Substitutions in an antibody Fv against a GIY-YIG domain-containing protein

The target, a GIY-YIG domain-containing protein from the PVC group: MVPSLSRDTPVVYILSLRSGVFYVGCSTDFEARLREHEHGTACHTTRVDPPEGLLFVEVQPDFPTARRREAQIKRWSRAKKQALVNRDYRLLQQLSRSRE

The starting Fv: VH: EVQLQQSGAELVKPGASVKISCKASGYLFLAYALNWVKQSRGKSLEWIGYIDPVSGNTNYNQRFKGKATLTVDKSSSTAYIQLNSLTSEDSAVYYCARDLSPLLPVMEYWGQGTSVTVSS VL: DIVMTQTTSSLSASLGDRVTISCRASQDVGDSLNWYQQKPDGTVKLLLYYADKLASGVPSRFSGSGSGTDYSLTISNLEPEDIATYYCQQDFTPPFTFGGGTKLEIK

The predicted pose of the binder on its target:
Amino acid sequence: MVPSLSRDTPVVYILSLRSGVFYVGCSTDFEARLREHEHGTACHTTRVDPPEGLLFVEVQPDFPTARRREAQIKRWSRAKKQALVNRDYRLLQQLSRSRE
Amino acid sequence: EVQLQQSGAELVKPGASVKISCKASGYLFLAYALNWVKQSRGKSLEWIGYIDPVSGNTNYNQRFKGKATLTVDKSSSTAYIQLNSLTSEDSAVYYCARDLSPLLPVMEYWGQGTSVTVSS
Amino acid sequence: DIVMTQTTSSLSASLGDRVTISCRASQDVGDSLNWYQQKPDGTVKLLLYYADKLASGVPSRFSGSGSGTDYSLTISNLEPEDIATYYCQQDFTPPFTFGGGTKLEIK
Repeated sequence: MVPSLSRDTPVVYILSLRSGVFYVGCSTDFEARLREHEHGTACHTTRVDPPEGLLFVEVQPDFPTARRREAQIKRWSRAKKQALVNRDYRLLQQLSRSRE
Repeated sequence: EVQLQQSGAELVKPGASVKISCKASGYLFLAYALNWVKQSRGKSLEWIGYIDPVSGNTNYNQRFKGKATLTVDKSSSTAYIQLNSLTSEDSAVYYCARDLSPLLPVMEYWGQGTSVTVSS
Repeated sequence: DIVMTQTTSSLSASLGDRVTISCRASQDVGDSLNWYQQKPDGTVKLLLYYADKLASGVPSRFSGSGSGTDYSLTISNLEPEDIATYYCQQDFTPPFTFGGGTKLEIK
């Protein structure tokens, strides 16, 4: 993989796990974090239910904001997470209004 | 600094194909979709489609299905458009453009454009 | 497809003028309306998005207004570097269509 500007870049990301569950995480070094998930060294959840693919990545202005965004997305229904993954911002807006 | 560097001008014959590259730098390539836009001489801009660099999934303007194929190479942070069965109507400047965010399909950063001239 | 209409294709103005460029959509686009500047050398840049939000690094003499089907771009205190063609674009629903452009020239 060609080196990228992932270091010191706060992100929120979504993985598809072997079970079909969406895993939401955040990091300040995305490529390093992905390697940890792939090798089973990132966390218990992805060690016992390995990632099958990256679905989504979103840059945040700083890590505290990334953690808040991660927490927000974790609470979303599968339908809202899928809308984000599909870049279907209009559907996401519709689904968000039903909760606001 | 965000940059989208496109490949150089192309002079090609009718019936040929051309592949234009768009090398991204200064940002996390996987975090943003890339759009392609056509502008014929003296005319307005036309949205061709976009590609999601994570999945490779595309969304095409119906007018360009069969004409354009969008791809990415994650390892080189490069997006491509291939234009097939070229005619004089395909002579244009082609731009790549990066979305502002996943939630706003707004073309924030643009490449410098690539001129394609189809002539016999 | 949503048709975006900029009825003024060319506009002449003097330095320091206030100019307004209009854009009309064939249906309500819910403020999902962007403005782009294309310089004579072909360089394209985002000016405004979501009808009135200023893109990063764009001077405050640019402003946007409108709603529903009718939108405007205003340039106050016209400067020489504002010589360009201005395009509106809707991002409400694909295909994301552009207006025909308004070319701004200095008298």

The site centres on target strand residues V11 and L54 to V59, and on a mostly helical stretch from L84 to L92 that includes the loop residue R87. Helical R69 and the N-terminal loop also take part. Binder residues carry H: or L: for heavy or light chain and are numbered sequentially along each; target residues have no prefix. Every structure and binding call here comes from prediction rather than measurement.

Q: H:L103, in CDR-H3, rests against target L84. How does binding shift, if at all, with H:L103T?

A: It is predicted to shift upward, and the substitution is kept. The threonine only grazes R69, L84, Y89 and L92. Elsewhere, H:D99 gains a hydrogen bond to Y89, while the backbone of L:F92 loses its bond to R90. A smaller, polar side chain may let the loop settle more comfortably around Y89.

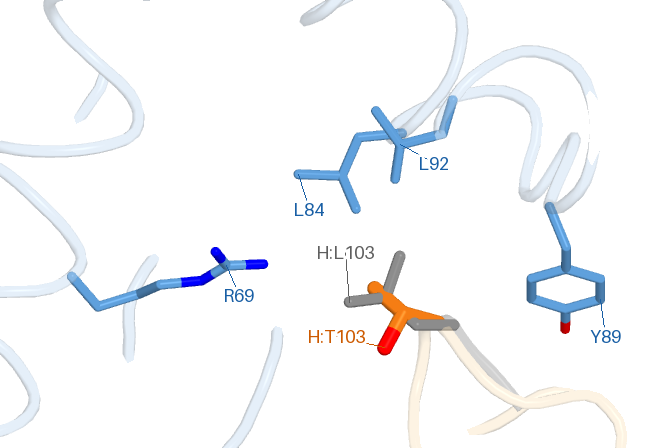
H:L103T beside R69, L84, Y89 and L92, with the old side chain gray, the new one orange and target residues blue. Each close-up shows one of several predicted models, with close polar atoms joined by dashes; the text goes by what most predictions agree on, which may be fewer bonds.

Q: L:F92, in CDR-L3, lies against R90. What does L:F92K do to binding?

A: It leaves predicted binding about the same, so the phenylalanine stays. The lysine hardly reaches R90, which suggests that the ring's contact contributes little.

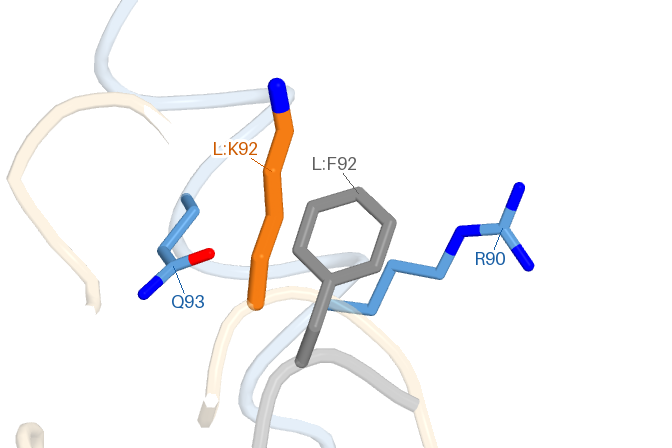
L:F92K with target R90 and Q93.

Q: H:Y50, in CDR-H2, hydrogen-bonds to the backbone of R87, and H:P102, in CDR-H3, sits against F56 and E58. How does H:Y50H/P102F affect the thermodynamic favourability of binding?

A: Computed favourability goes down sharply, and the pair is dropped. The histidine has no lasting contact, while the phenylalanine meets F56 and L84 and bonds to Y89 through its backbone. Lost contact at H:50 or added bulk at H:102 could be responsible, but this mutant cannot separate them.

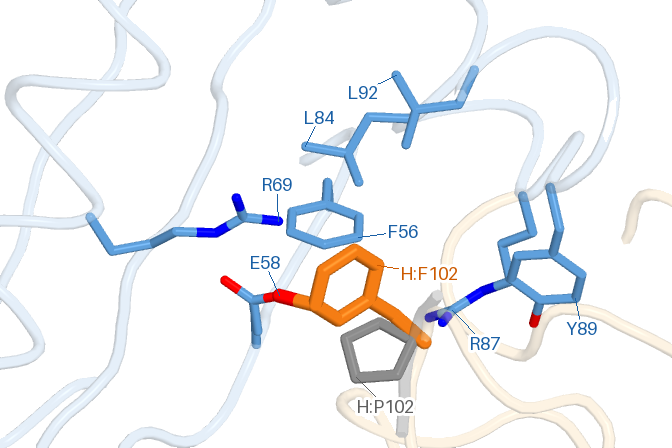
H:P102F among target residues including F56, E58, L84 and Y89.

Q: H:Y32, in CDR-H1, lightly brushes V59 and R87. Could you say whether H:Y32D is a favourable change?

A: No, it is predicted to be strongly unfavourable. The mutant cannot be placed reliably on the target, so there are no new contacts to read. The ring may support the loop's shape, and a charge may be poorly suited to nonpolar V59.

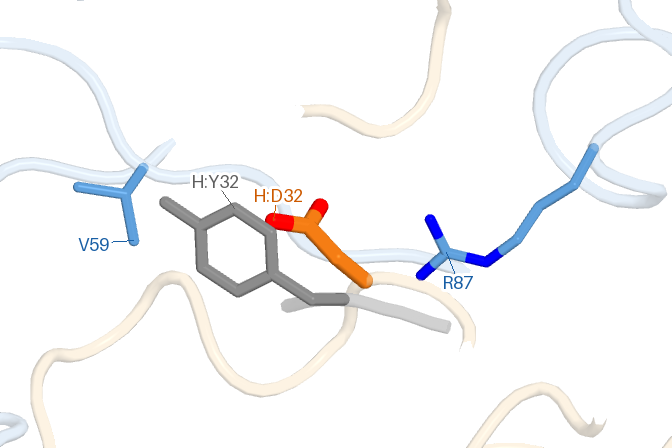
H:Y32D laid onto the earlier design's pose, near target V59 and R87.

Q: H:T103 makes glancing contact with R69, L84, Y89 and L92. Is binding diminished in the H:T103K mutant?

A: Yes, modelled binding is diminished, and threonine stays. The lysine leans on Y89 and forms a backbone hydrogen bond to it, but brings its positive charge close to R69. Although L:F92 regains its bond to R90, H:D99 and H:P105 lose their hold on Y89, and H:L28 comes away from V59. Repulsion from R69 plausibly unsettles the interface.

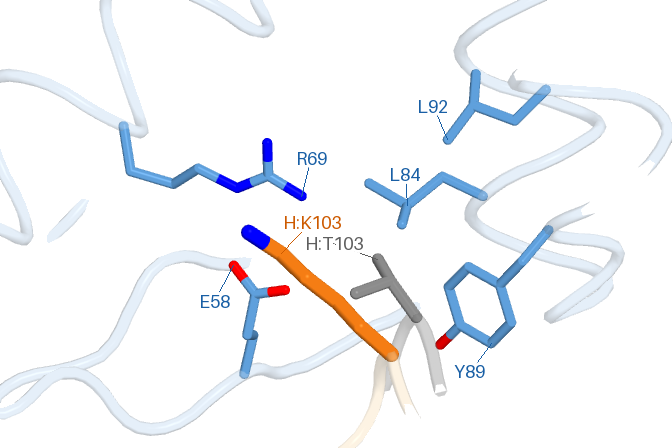
H:T103K with target E58, R69, L84, Y89 and L92.

Q: In CDR-H2, H:D52 lies against R87 and forms a salt bridge with it, while H:S55 has no consistent partner. Which way, if any, does binding shift with H:D52V/S55N?

A: It shifts upward in the prediction, making this the best design so far. The valine stays against R87 without the salt bridge, and the asparagine hydrogen-bonds to the backbones of target L55 and V85. The backbone of H:A31 now bonds to R87, and H:Y50 settles against R87 and Y89. Asparagine's longer reach and the added packing may outweigh the lost charge pair, though neither substitution can be credited alone.

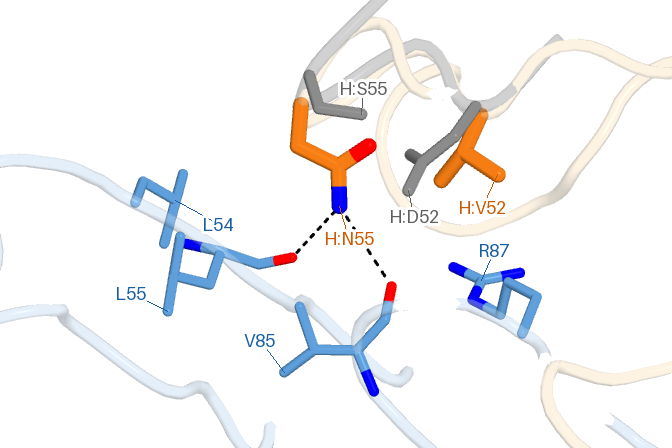
H:D52V/S55N with target L54, L55, V85 and R87.

Q: H:L28, in CDR-H1, rests on V59. Can you explain what H:L28R does to binding?

A: It severely impairs predicted binding and is discarded. No dependable arrangement of the complex emerges. A long, charged side chain is probably a poor replacement for leucine on this nonpolar patch.

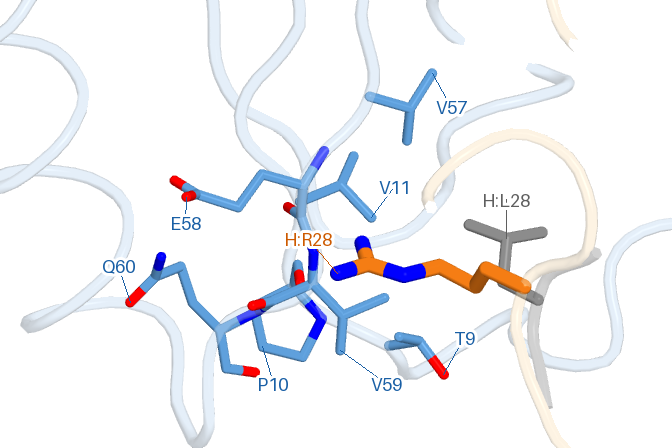
H:L28R laid onto the earlier design's pose, near target V11, V57, E58 and V59.

Q: H:P102 now sits against F56, E58 and R87. How is the favourability of binding affected by H:P102G?

A: It is computed to be essentially unaffected, and proline stays. The glycine skims E58, R87 and Y89, while H:Y50 trades its packing against Y89 for a hydrogen bond to the backbone of N86. The proline ring seems dispensable, perhaps because nearby contacts adjust.

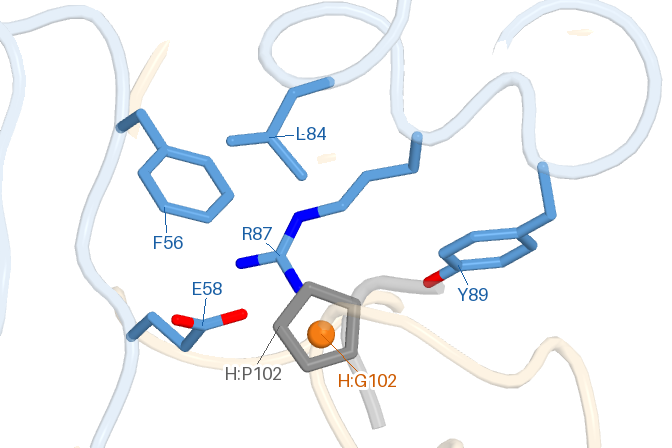
H:P102G with target F56, E58, L84, R87 and Y89.

Q: In the best design so far, H:T103 lies against target L92. Is H:T103V a favourable change?

A: No, the prediction is unfavourable. The valine makes only faint contact with R69, L84, Y89 and L92. Since it nearly matches threonine in shape, with a methyl in place of the hydroxyl, polarity appears to matter here and small size alone seems insufficient.

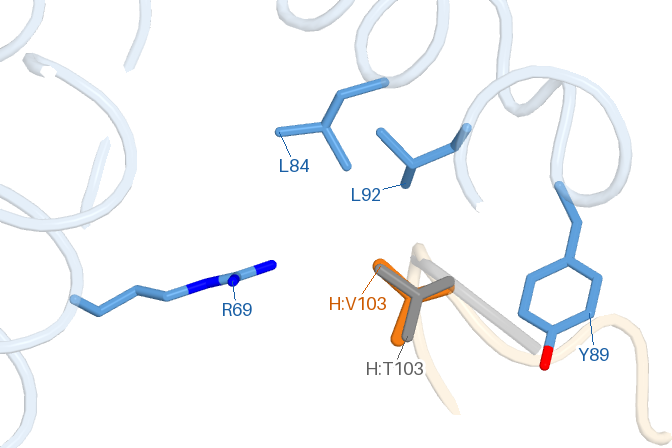
H:T103V with target R69, L84, Y89 and L92.

Q: H:L30, in CDR-H1, just grazes target L54. Is binding diminished with H:L30G?

A: Yes, predicted binding is greatly diminished, and the mutant's placement becomes uncertain. So light a contact does not explain the loss. Glycine may loosen the loop that positions H:L28, H:A31 and H:Y32.

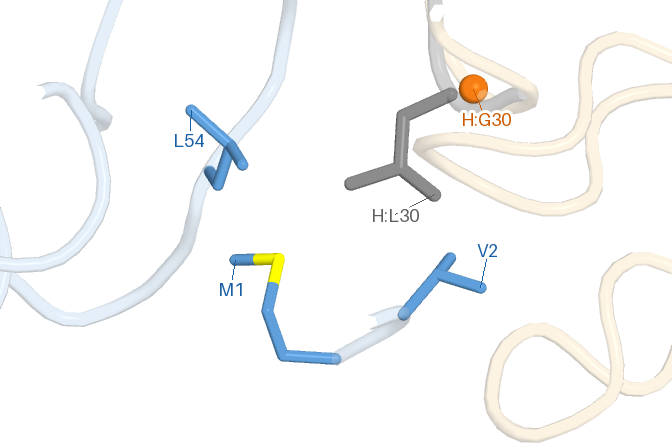
H:L30G laid onto the earlier design's pose, near target M1, V2 and L54.

Q: H:D99, in CDR-H3, hydrogen-bonds to Y89. Can you tell me how binding shifts, if at all, with H:D99E?

A: Modelled binding shifts upward, and the substitution is carried forward. The glutamate keeps the bond to Y89 and adds a salt bridge with R87, while L:F96 comes to rest against Y89. The extra methylene probably lets the same acidic group reach both partners.

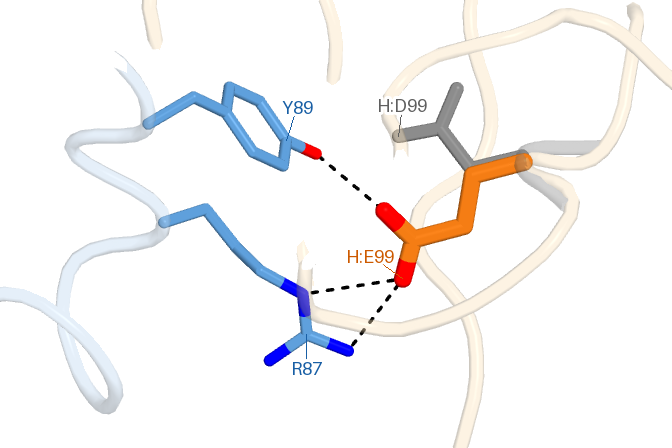
H:D99E with target R87 and Y89.

Q: L:D91, in CDR-L3, has no persistent contact with the target in this design. What does L:D91N do to binding?

A: It leaves computed binding about where it is, and aspartate stays. The asparagine finds no regular partner either, which likely explains why removing the charge matters so little.

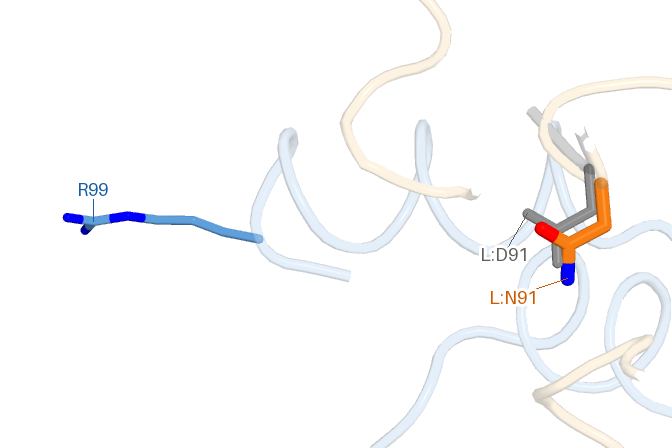
L:D91N with target R99.

Q: H:L28 now lies against both S6 and V59. What happens to the favourability of binding with H:L28G?

A: It is predicted to go down, so leucine stays. The glycine merely brushes target P3 and L5. Taken with the arginine mutant, this suggests that the position needs a nonpolar side chain large enough to cover V59.

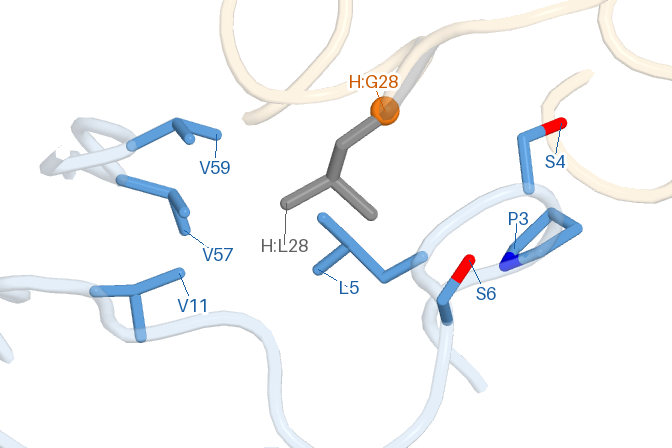
H:L28G among target residues including P3, L5, S6 and V59.

Q: H:Y32 now rests against V59. Would you call H:Y32T a favourable change?

A: No, it is modelled as unfavourable and is not kept. The threonine leaves V59 and scarcely meets R87. H:Y50 also loses its packing and hydrogen bond with R87, and H:N55 its bond to the backbone of V85. With both smaller replacements faring worse, the ring seems to help seat CDR-H1 and, through it, CDR-H2.

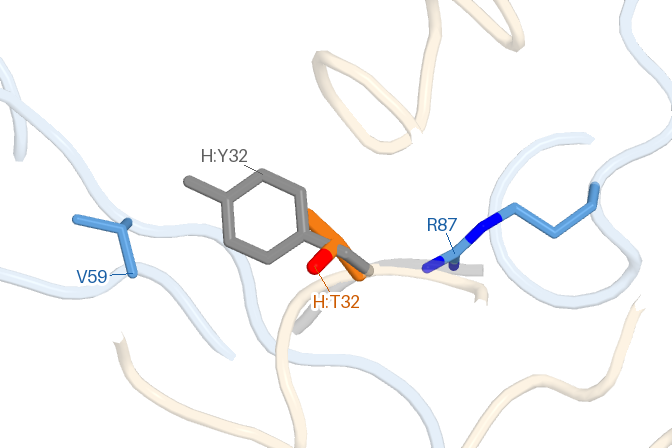
H:Y32T with target V59 and R87.

Q: H:Y50 bonds to the backbone of R87 and lies against R87 and Y89. Is binding diminished in the H:Y50W mutant?

A: No, predicted binding is about the same, and tyrosine stays. The tryptophan retains only the packing against R87. Its broader ring may make up for the contacts it gives away.

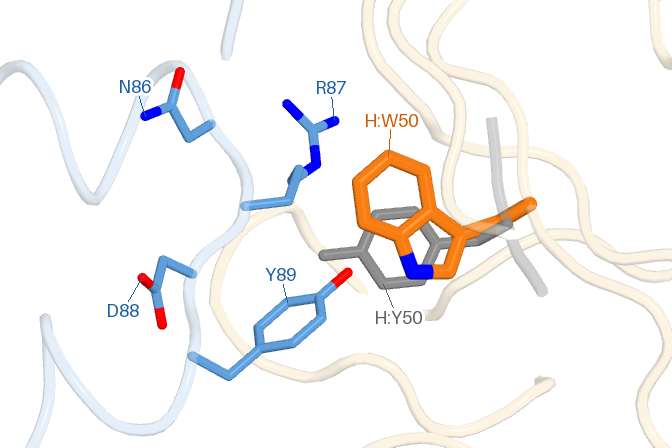
H:Y50W with target N86, R87, D88 and Y89.

Q: L:T93, in CDR-L3, touches R90 only lightly. How does binding shift, if at all, with L:T93I?

A: It doesn't shift appreciably in the prediction, and threonine stays. The isoleucine makes fuller contact with R90, but as with L:F92K, packing there appears to count for little.

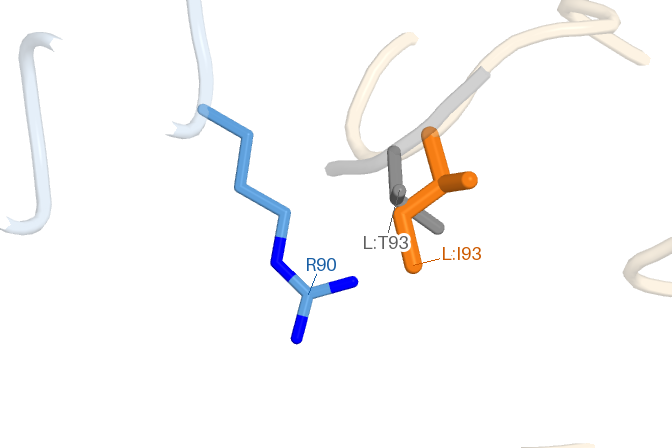
L:T93I with target R90.

The best design overall carries H:D52V/S55N/D99E/L103T with an unchanged light chain. It is predicted to bind far better than the start, and its interface is modelled with confidence.

Its sequence: VH: EVQLQQSGAELVKPGASVKISCKASGYLFLAYALNWVKQSRGKSLEWIGYIVPVNGNTNYNQRFKGKATLTVDKSSSTAYIQLNSLTSEDSAVYYCARELSPTLPVMEYWGQGTSVTVSS VL: DIVMTQTTSSLSASLGDRVTISCRASQDVGDSLNWYQQKPDGTVKLLLYYADKLASGVPSRFSGSGSGTDYSLTISNLEPEDIATYYCQQDFTPPFTFGGGTKLEIK

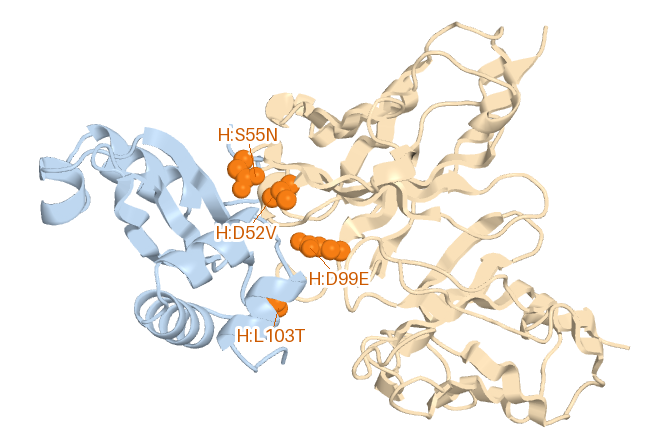
The whole final complex, with the target pale blue, the binder pale orange and the side chains that differ from the start as orange spheres.

What, then, does this target want? The predictions favour a binder that surrounds R87 and Y89. Glutamate at H:99 reaches both, supported by a large aromatic ring at H:50, either tyrosine or tryptophan, and by H:P105 and L:F96 against Y89. Valine at H:52 and asparagine at H:55 are favoured as a pair, the first lying on R87 and the second bonding to target backbone. At H:103, small, polar, uncharged threonine does better than leucine, valine or lysine.

Along the target's strand, the predictions favour nonpolar cover, with H:L28 and H:Y32 on V59, H:A31 on V57, H:V54 on L54 and L55, and leucine retained at H:30. They disfavour shrinking or charging the large CDR-H1 side chains, placing a positive charge near R69, and combining histidine at H:50 with phenylalanine at H:102. Glycine at H:102 and the substitutions tried at L:91 to L:93 make little predicted difference.